Substitutions in a minibinder against a Sphingomonas HepT-like protein

Target, a HepT-like ribonuclease domain-containing protein from Sphingomonas: MTRQQSVERALAMIAGPLARLHESVTEDANLFPLSANSFDRQSRKALDAFLQRFQQVYDILARKVMPAMHLFLTADVRPRSFRDTLDAFERLELIDSADRWEELNELRNRLIHEYALDDLTRAHELNAAFAAAPMITAAAERFAHIIAAKDFDDLGAETQK

Starting binder, 73 residues: MKEEIAKLIDEIFEEMEKELKEHNIDTDAFISAFTYDLVYGDSDDYEFSEKAKKIFKKYKEKFKEVKDIQEKL

Structure prediction before any mutation:
């Protein structure tokens, strides 16, 4: 397994979960924006599924895809923080904003630990997670595009020589 | 330089994958945990068998040599 193959395997792991997150986002969009009154039994089932899918996709992306992608792009085995990796991806224009991704990481942590003490706070946090789904999807697609484009870039690099 | 380091990394990953397969260790789970530790310098609390722990330590030492080479550049 090469560094490139490691990224491809990580992206393959995210594909199913990402499709399921997309299903929640499209099929349950009518529940959003949530309010304190949005938590009847049936809505809670849909929102629990959304949260589980959001968490799974985010964790695969942040803990499996991003480290593999960083190693592939940089060939650098010196350790670095998650923030350092986000900064590198921003400089390479693979993500729009390291600050926004760090905010997303904090949001994910709040949702997992269930710190919300009332339905209004929980609604706000779930609304933010729903709004972030396009950013997560775009990053995964851009990483996949970079890996797929390597075959075309290899041909281009040979031409430049 | 970077290309030579990249080739060395790929060779070590290929050797590691072969050894994992020979011992019937889940390569995807192992390599994901290994890559996380390599990049972030922070052990994931992944539960490894004793054989997998030995392989993890072996290849972490190989990457320490690569890290030493990079620090001289």

The binder's three helices covered a site spanning the target's N-terminus, its helix around Arg63 to Leu71, and the following loop. The target offered positive charge at Arg3, Arg9, Arg63, Lys64 and Arg78, and nonpolar surface at Pro67, Leu71, Val77 and Phe82.

All structures and outcomes here were computed, not measured. Each step altered the best design so far, called the baseline. Because substitutions came in groups, explanations are inferences. Residues are the binder's unless marked as the target's.

Step 1. For predicted binding, Ile9 to Leu, Phe13 to Tyr, Asp28 to Gln and Leu38 to Gly were very harmful. No reliable pose emerged. Ile9, Phe13 and Leu38 had together covered target Leu71 and Val77, and Asp28 had paired with target Arg9. Glycine removed a nonpolar side chain and glutamine a charge, either of which could have mattered.

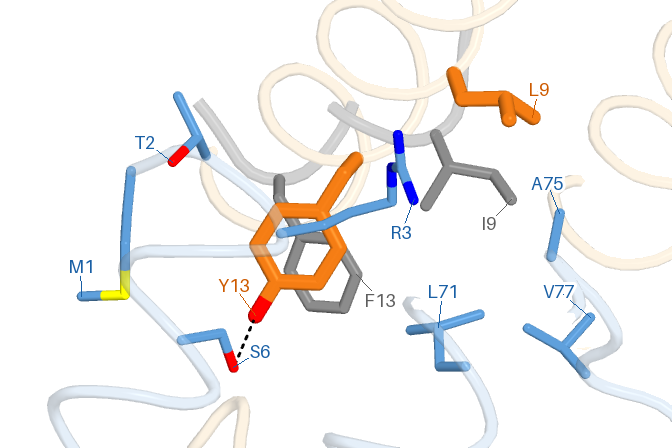
Phe13 to Tyr and Ile9 to Leu near target Arg3, Leu71 and Val77, with old side chains gray, new ones orange and target residues blue. These views use one predicted model apiece and draw its polar contacts as dashes; the text counts only contacts that most of the models share.

Step 2. On this prediction, Ala29 to Gly, Ile31 to Met, Tyr40 to Trp and Asp44 to Gly would weaken binding. Trp40 stayed against target Pro67 and Phe82 and added a hydrogen bond to target Thr85, while Met31 still touched target Met1. Gly44, however, lost the salt bridge to target Arg63, and glycine at 29 may have loosened the second helix.

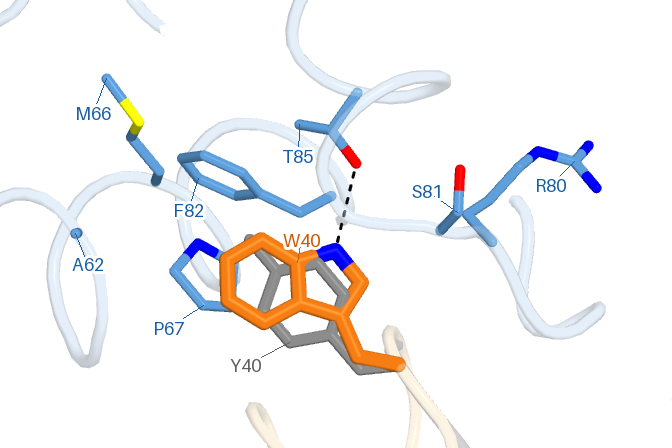
Tyr40 to Trp beside target Pro67, Phe82 and Thr85.

Step 3. Benchmarked against the baseline, the variant with Ala6 to Trp, Glu17 to Asp, Tyr40 to Ile and Val66 to Trp ranked far lower for predicted binding. Ile40 no longer reached target Pro67. The shorter Asp17 lost both the hydrogen bond to the target Met1 backbone and the salt bridge to target Arg9. Trp6 added packing on target Arg3, but Asp10 lost its salt bridge to that residue.

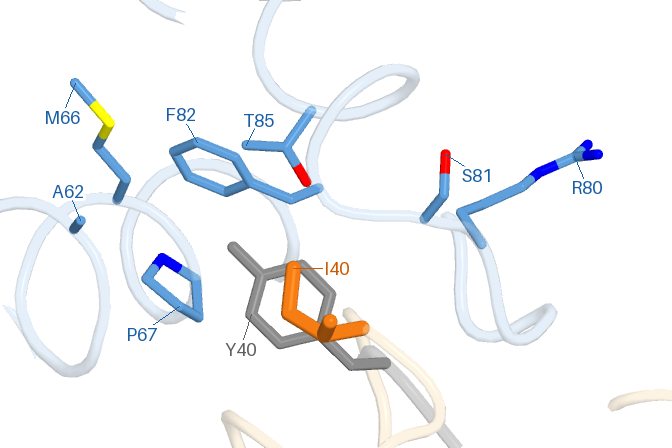
Tyr40 to Ile beside target Pro67, Ser81 and Phe82.

Step 4. Given Ser32 to Asp, Thr35 to Ile, Tyr36 to Gln and Lys67 to Glu, the model expected improved binding. Ser32 had merely rested against target Lys64, whereas Asp32 formed salt bridges with both it and target Arg9. Ile35 offered a more hydrophobic side chain to target Pro67 and Ala68, and Gln36 preserved a hydrogen bond to target Arg63. Glu67 shifted from target Val77 to Arg78 and Pro79. Added negative charge probably suited this basic surface. This variant became the baseline.

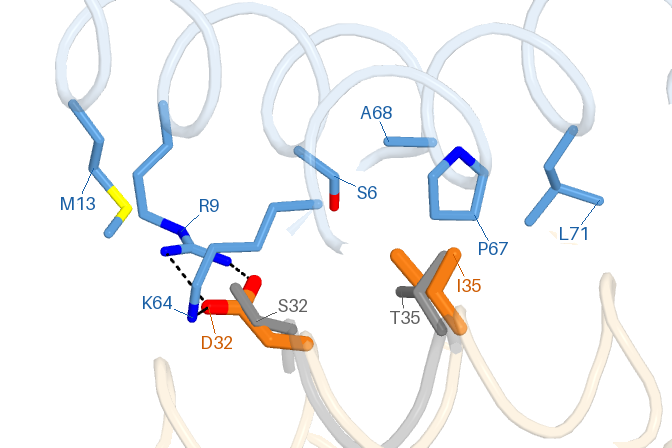
Thr35 to Ile and Ser32 to Asp near target Arg9, Lys64, Pro67 and Ala68.

Step 5. Asp32 to Ser, Gln36 to Asn, Asp44 to Gly and Glu67 to Lys were predicted to harm binding. Ser32 gave up the salt bridges to target Arg9 and Lys64, and Gly44 the one to target Arg63. Asn36 appeared too short to hydrogen-bond to that arginine. The pattern supported a preference for acidic side chains along this face.

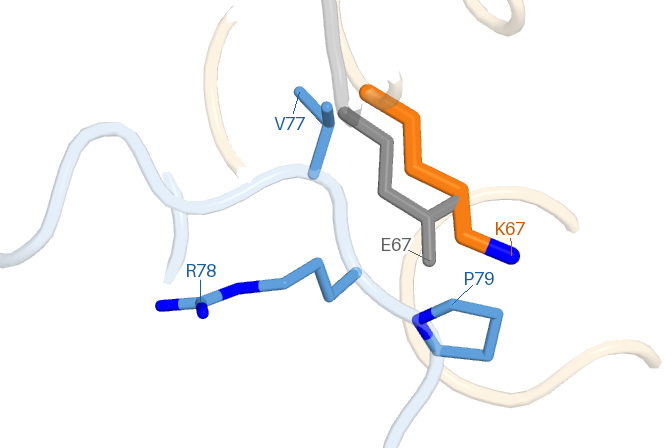
Glu67 to Lys beside target Val77, Arg78 and Pro79.

Step 6. By this prediction, Glu14 to Ile, Glu17 to Leu, Ile35 to Phe and Tyr40 to Phe would make binding much weaker. The complex could not be modelled with confidence. Glu17 and Tyr40 had hydrogen-bonded to the target backbone at Met1 and Ala62, which their nonpolar replacements could not do through their side chains. Phe35 may also have crowded target Pro67.

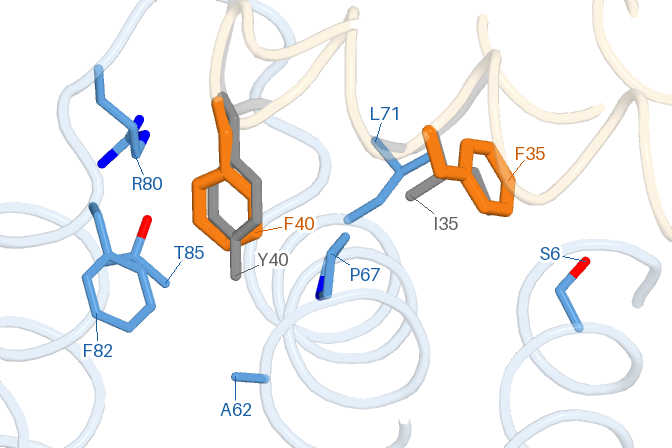
Tyr40 to Phe and Ile35 to Phe near target Ala62, Pro67 and Phe82.

Step 7. Against the baseline, the variant with Ile9 to Met, Glu17 to Trp, Tyr40 to His and Glu67 to Met ranked far lower for modelled binding. His40 exchanged the hydrogen bond to target Ala62 for one to target Thr85. Trp17 lost the backbone bond to target Met1, and Asp10 lost its own to target Arg3. Met9 reached target Leu71, but the grip on the target's N-terminus appeared looser overall.

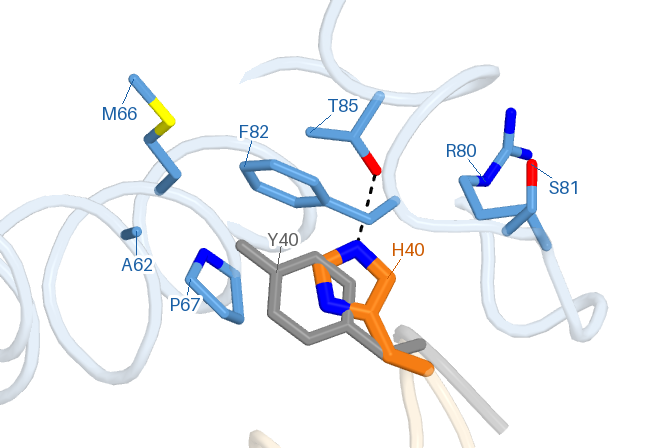
Tyr40 to His beside target Ala62, Phe82 and Thr85.

Step 8. With Gln36 to Asn, Leu38 to His, Phe63 to Tyr and Glu67 to Leu, expected binding was greatly diminished. His38 gained a hydrogen bond to the target Val77 backbone but left target Leu71, placing a polar ring on a nonpolar patch. Asn36 again failed to bond to target Arg63. Tyr63 and Leu67 both lay against target Val77.

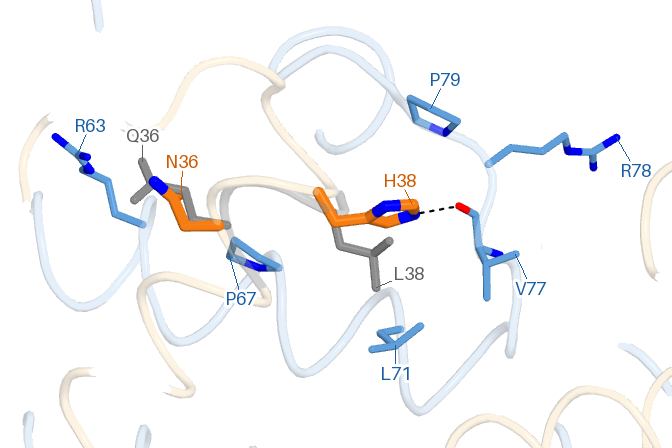
Leu38 to His and Gln36 to Asn near target Arg63, Leu71 and Val77.

Step 9. For computed binding, Asp10 to Glu, Glu17 to Ser, Phe63 to Met and Glu67 to Asp were strongly detrimental. Glu10 retained the salt bridge and hydrogen bond to target Arg3, so its contacts did not explain the drop. Ser17 only grazed target Met1, Met63 largely withdrew from target Val77, and Asp67 lost target Pro79. Reduced reach was a plausible cause.

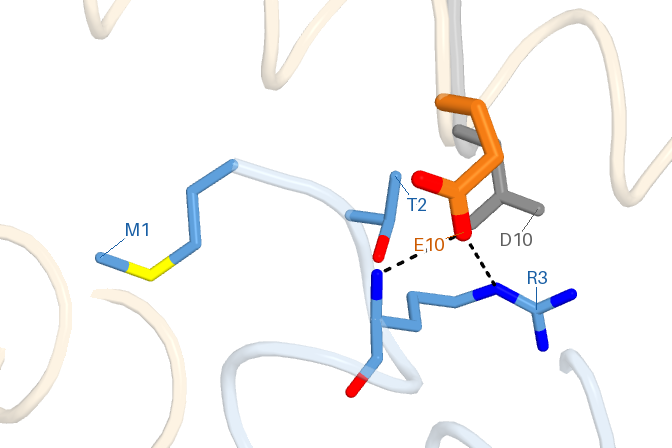
Asp10 to Glu beside target Met1, Thr2 and Arg3.

Step 10. On this prediction, Asp10 to Val, Glu17 to Lys, Phe63 to Gln and Glu67 to Gln would weaken binding severely. No dependable pose was obtained. Valine could not reproduce the Asp10 salt bridge to target Arg3, lysine reversed a charge near the target's N-terminus, and glutamine replaced the ring that had covered target Val77.

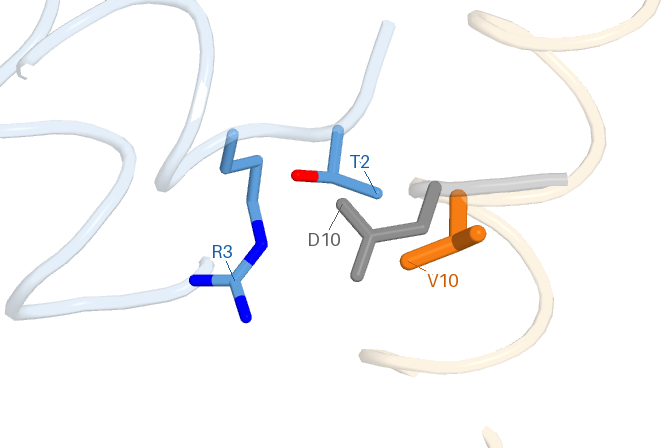
Asp10 to Val beside target Thr2 and Arg3, with the variant laid onto the earlier design's pose.

Step 11. Compared with the baseline, the variant with Glu3 to Lys, Glu14 to Leu, Ile31 to Asn and Glu65 to Lys ranked higher for predicted binding. Asn31 kept the contact with target Met1 and added a hydrogen bond to target Ser6, which isoleucine could not offer. Leu14 settled against target Thr2, which Glu14 had only brushed. Elsewhere, Tyr46 gained a hydrogen bond to target Lys64. Neither new lysine touched the target steadily. All four substitutions were carried forward.

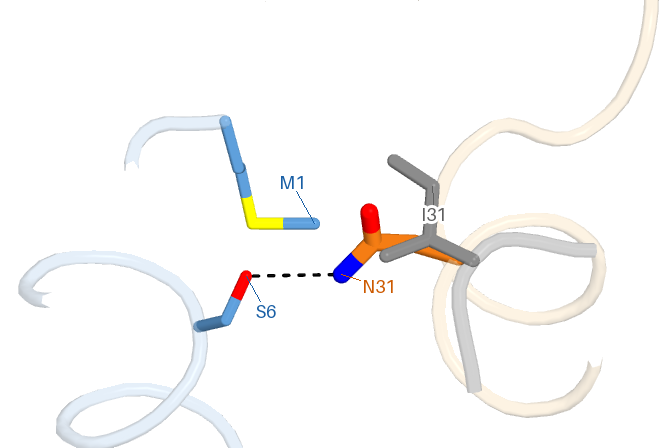
Ile31 to Asn beside target Met1 and Ser6.

Step 12. Given Asp28 to Ala, Asp42 to Ser, Phe63 to Arg and Glu67 to Arg, the model expected diminished binding. Ala28 lost the salt bridge to target Arg9, and Ser42 lost the one Asp42 had made to target Arg63. Arg63 of the binder left target Val77, while Arg67 put positive charge beside target Arg78. Charge matching and nonpolar cover both appeared poorer.

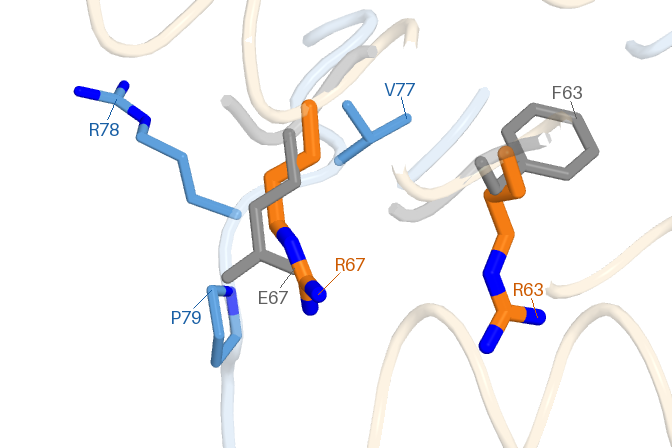
Glu67 to Arg and Phe63 to Arg near target Val77, Arg78 and Pro79.

Step 13. Lys2 to Glu, Ile9 to Val, Asp28 to Arg and Tyr46 to Asp were very damaging to predicted binding. The smaller Val9 only skimmed target Arg3, Ala75 and Val77. Arg28 replaced the salt bridge to target Arg9 with a backbone hydrogen bond and brought like charges together. Asp46 lost the bond to target Lys64, so an acid alone evidently did not ensure pairing.

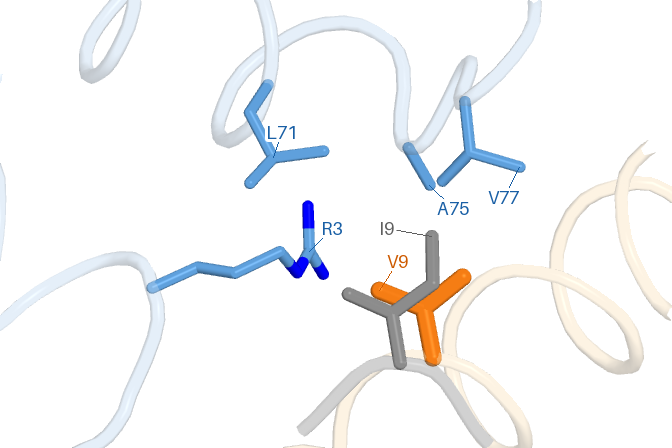
Ile9 to Val beside target Arg3, Leu71, Ala75 and Val77.

Step 14. As modelled, Gln36 to Arg, Asp42 to Glu, Phe63 to Leu and Gln70 to Ala would make binding weaker. Arg36 set a positive charge close to target Arg63, whose salt bridges to positions 42 and 44 both disappeared. Ala70 lost the hydrogen bonds to the target backbone at Ala75 and Val77. Leu63 still packed against target Val77.

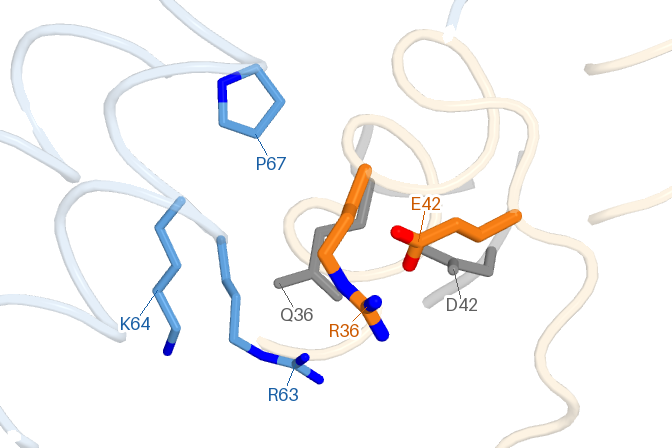
Gln36 to Arg and Asp42 to Glu near target Arg63, Lys64 and Pro67.

Step 15. Set against the baseline, the variant with Glu17 to Tyr, Asp32 to Ile, Asp42 to Glu and Glu71 to Thr ranked lower for predicted binding. Ile32 traded salt bridges with target Arg9 and Lys64 for packing on target Met13. Tyr17 lost the backbone bond to target Met1, and Thr71 scarcely reached target Arg78. Glu42 again failed to pair with target Arg63, suggesting that side-chain length mattered there.

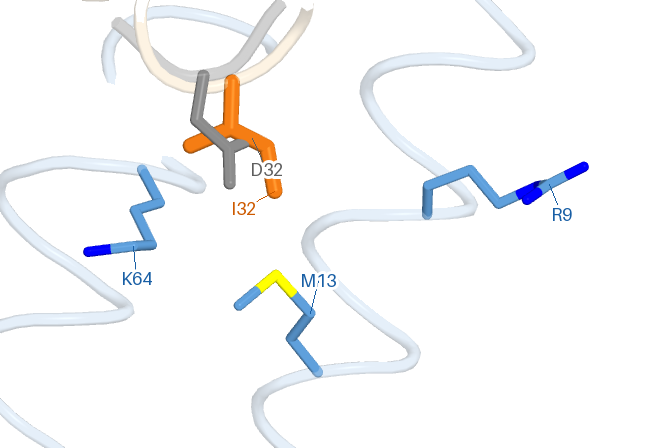
Asp32 to Ile beside target Arg9, Met13 and Lys64.

Step 16. With Ala6 to Glu, Leu14 to Phe, Asp28 to Glu and Ser43 to Ala, the model expected greatly diminished binding. Glu28 kept its charge but lost the salt bridge to target Arg9, and Phe14 left target Thr2. Glu6 touched target Arg3 without pairing with it. Hydrogen bonds from Gln36 to target Arg63 and from Tyr46 to target Lys64 also vanished.

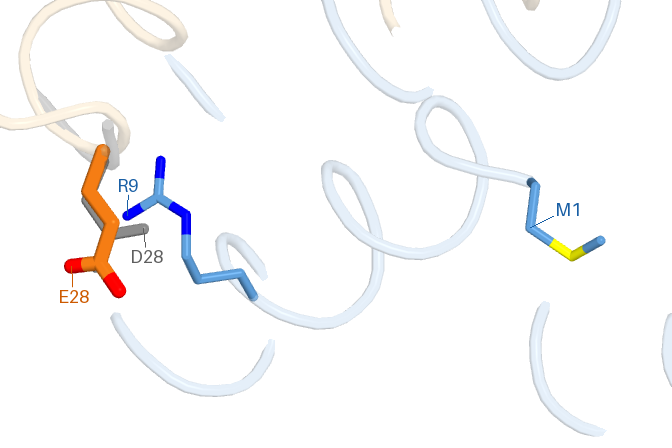
Asp28 to Glu near target Met1 and Arg9.

Step 17. For modelled binding, Lys3 to Glu, Asp28 to Trp, Asn31 to Asp and Val39 to Glu were very harmful. Asp31 took over the salt bridge to target Arg9 that Trp28 lost, but gave up the bond to target Ser6. Glu39 gained a salt bridge to target Arg80 and a hydrogen bond to target His70. These may not have repaid the cost of placing a charge against nonpolar target Pro67 and Leu71.

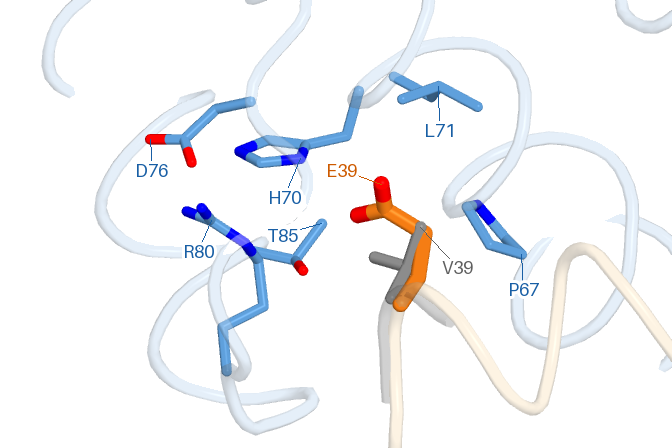
Val39 to Glu beside target Pro67, His70, Leu71 and Arg80.

Step 18. On this prediction, Ile35 to Leu, Tyr40 to Phe, Phe63 to His and Glu67 to Lys would make binding weaker. Phe40 preserved the tyrosine's packing but, lacking the hydroxyl, lost the hydrogen bond to target Ala62. Leu35 moved from target Pro67 to Ala68, and His63 made little contact with target Val77. Lys67 kept its contacts but was now positive beside target Arg78.

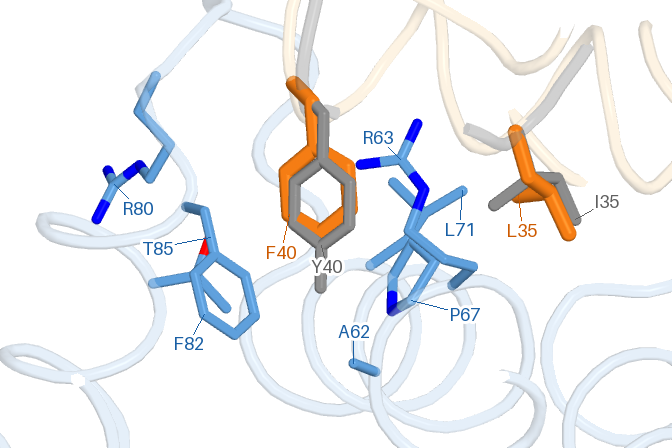
Tyr40 to Phe and Ile35 to Leu near target Ala62, Pro67 and Phe82.

The best design came from step 11 and combined its substitutions with those of step 4. It had a confidently modelled interface and was predicted to bind better than the starting binder.

Final binder: MKKEIAKLIDEIFLEMEKELKEHNIDTDAFNDAFIQDLVYGDSDDYEFSEKAKKIFKKYKEKFKKVEDIQEKL

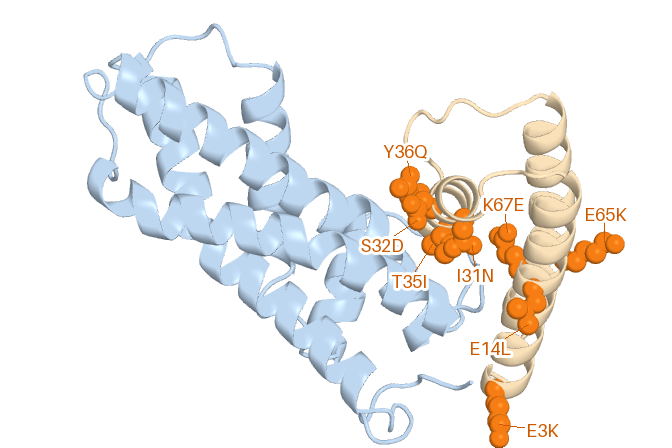
The final complex, with the target pale blue, the binder pale orange and side chains that differ from the start shown as orange spheres.

Although no substitution was tested alone, the predictions favored a nonpolar center bordered by well-placed acids. Ile9, Phe13, Leu38, Phe63 and Val66 covered target Leu71 and Val77, while Ile35, Val39 and Tyr40 covered target Pro67. Around them, Asp10 paired with target Arg3, Asp28 and Asp32 with target Arg9, Asp32 also with target Lys64, and Asp42 and Asp44 with target Arg63. Glu67 and Glu71 lay beside target Arg78.

The predictions also favored side chains able to hydrogen-bond to the target backbone, namely Glu17, Gln36, Tyr40 and Gln70, along with Asn31 facing target Ser6 and Leu14 against target Thr2. They disfavored variants that put positive charge beside the target's arginines, placed small or polar residues in the nonpolar center, or changed the length of a paired acid. New contacts were generally not enough when established ones were lost.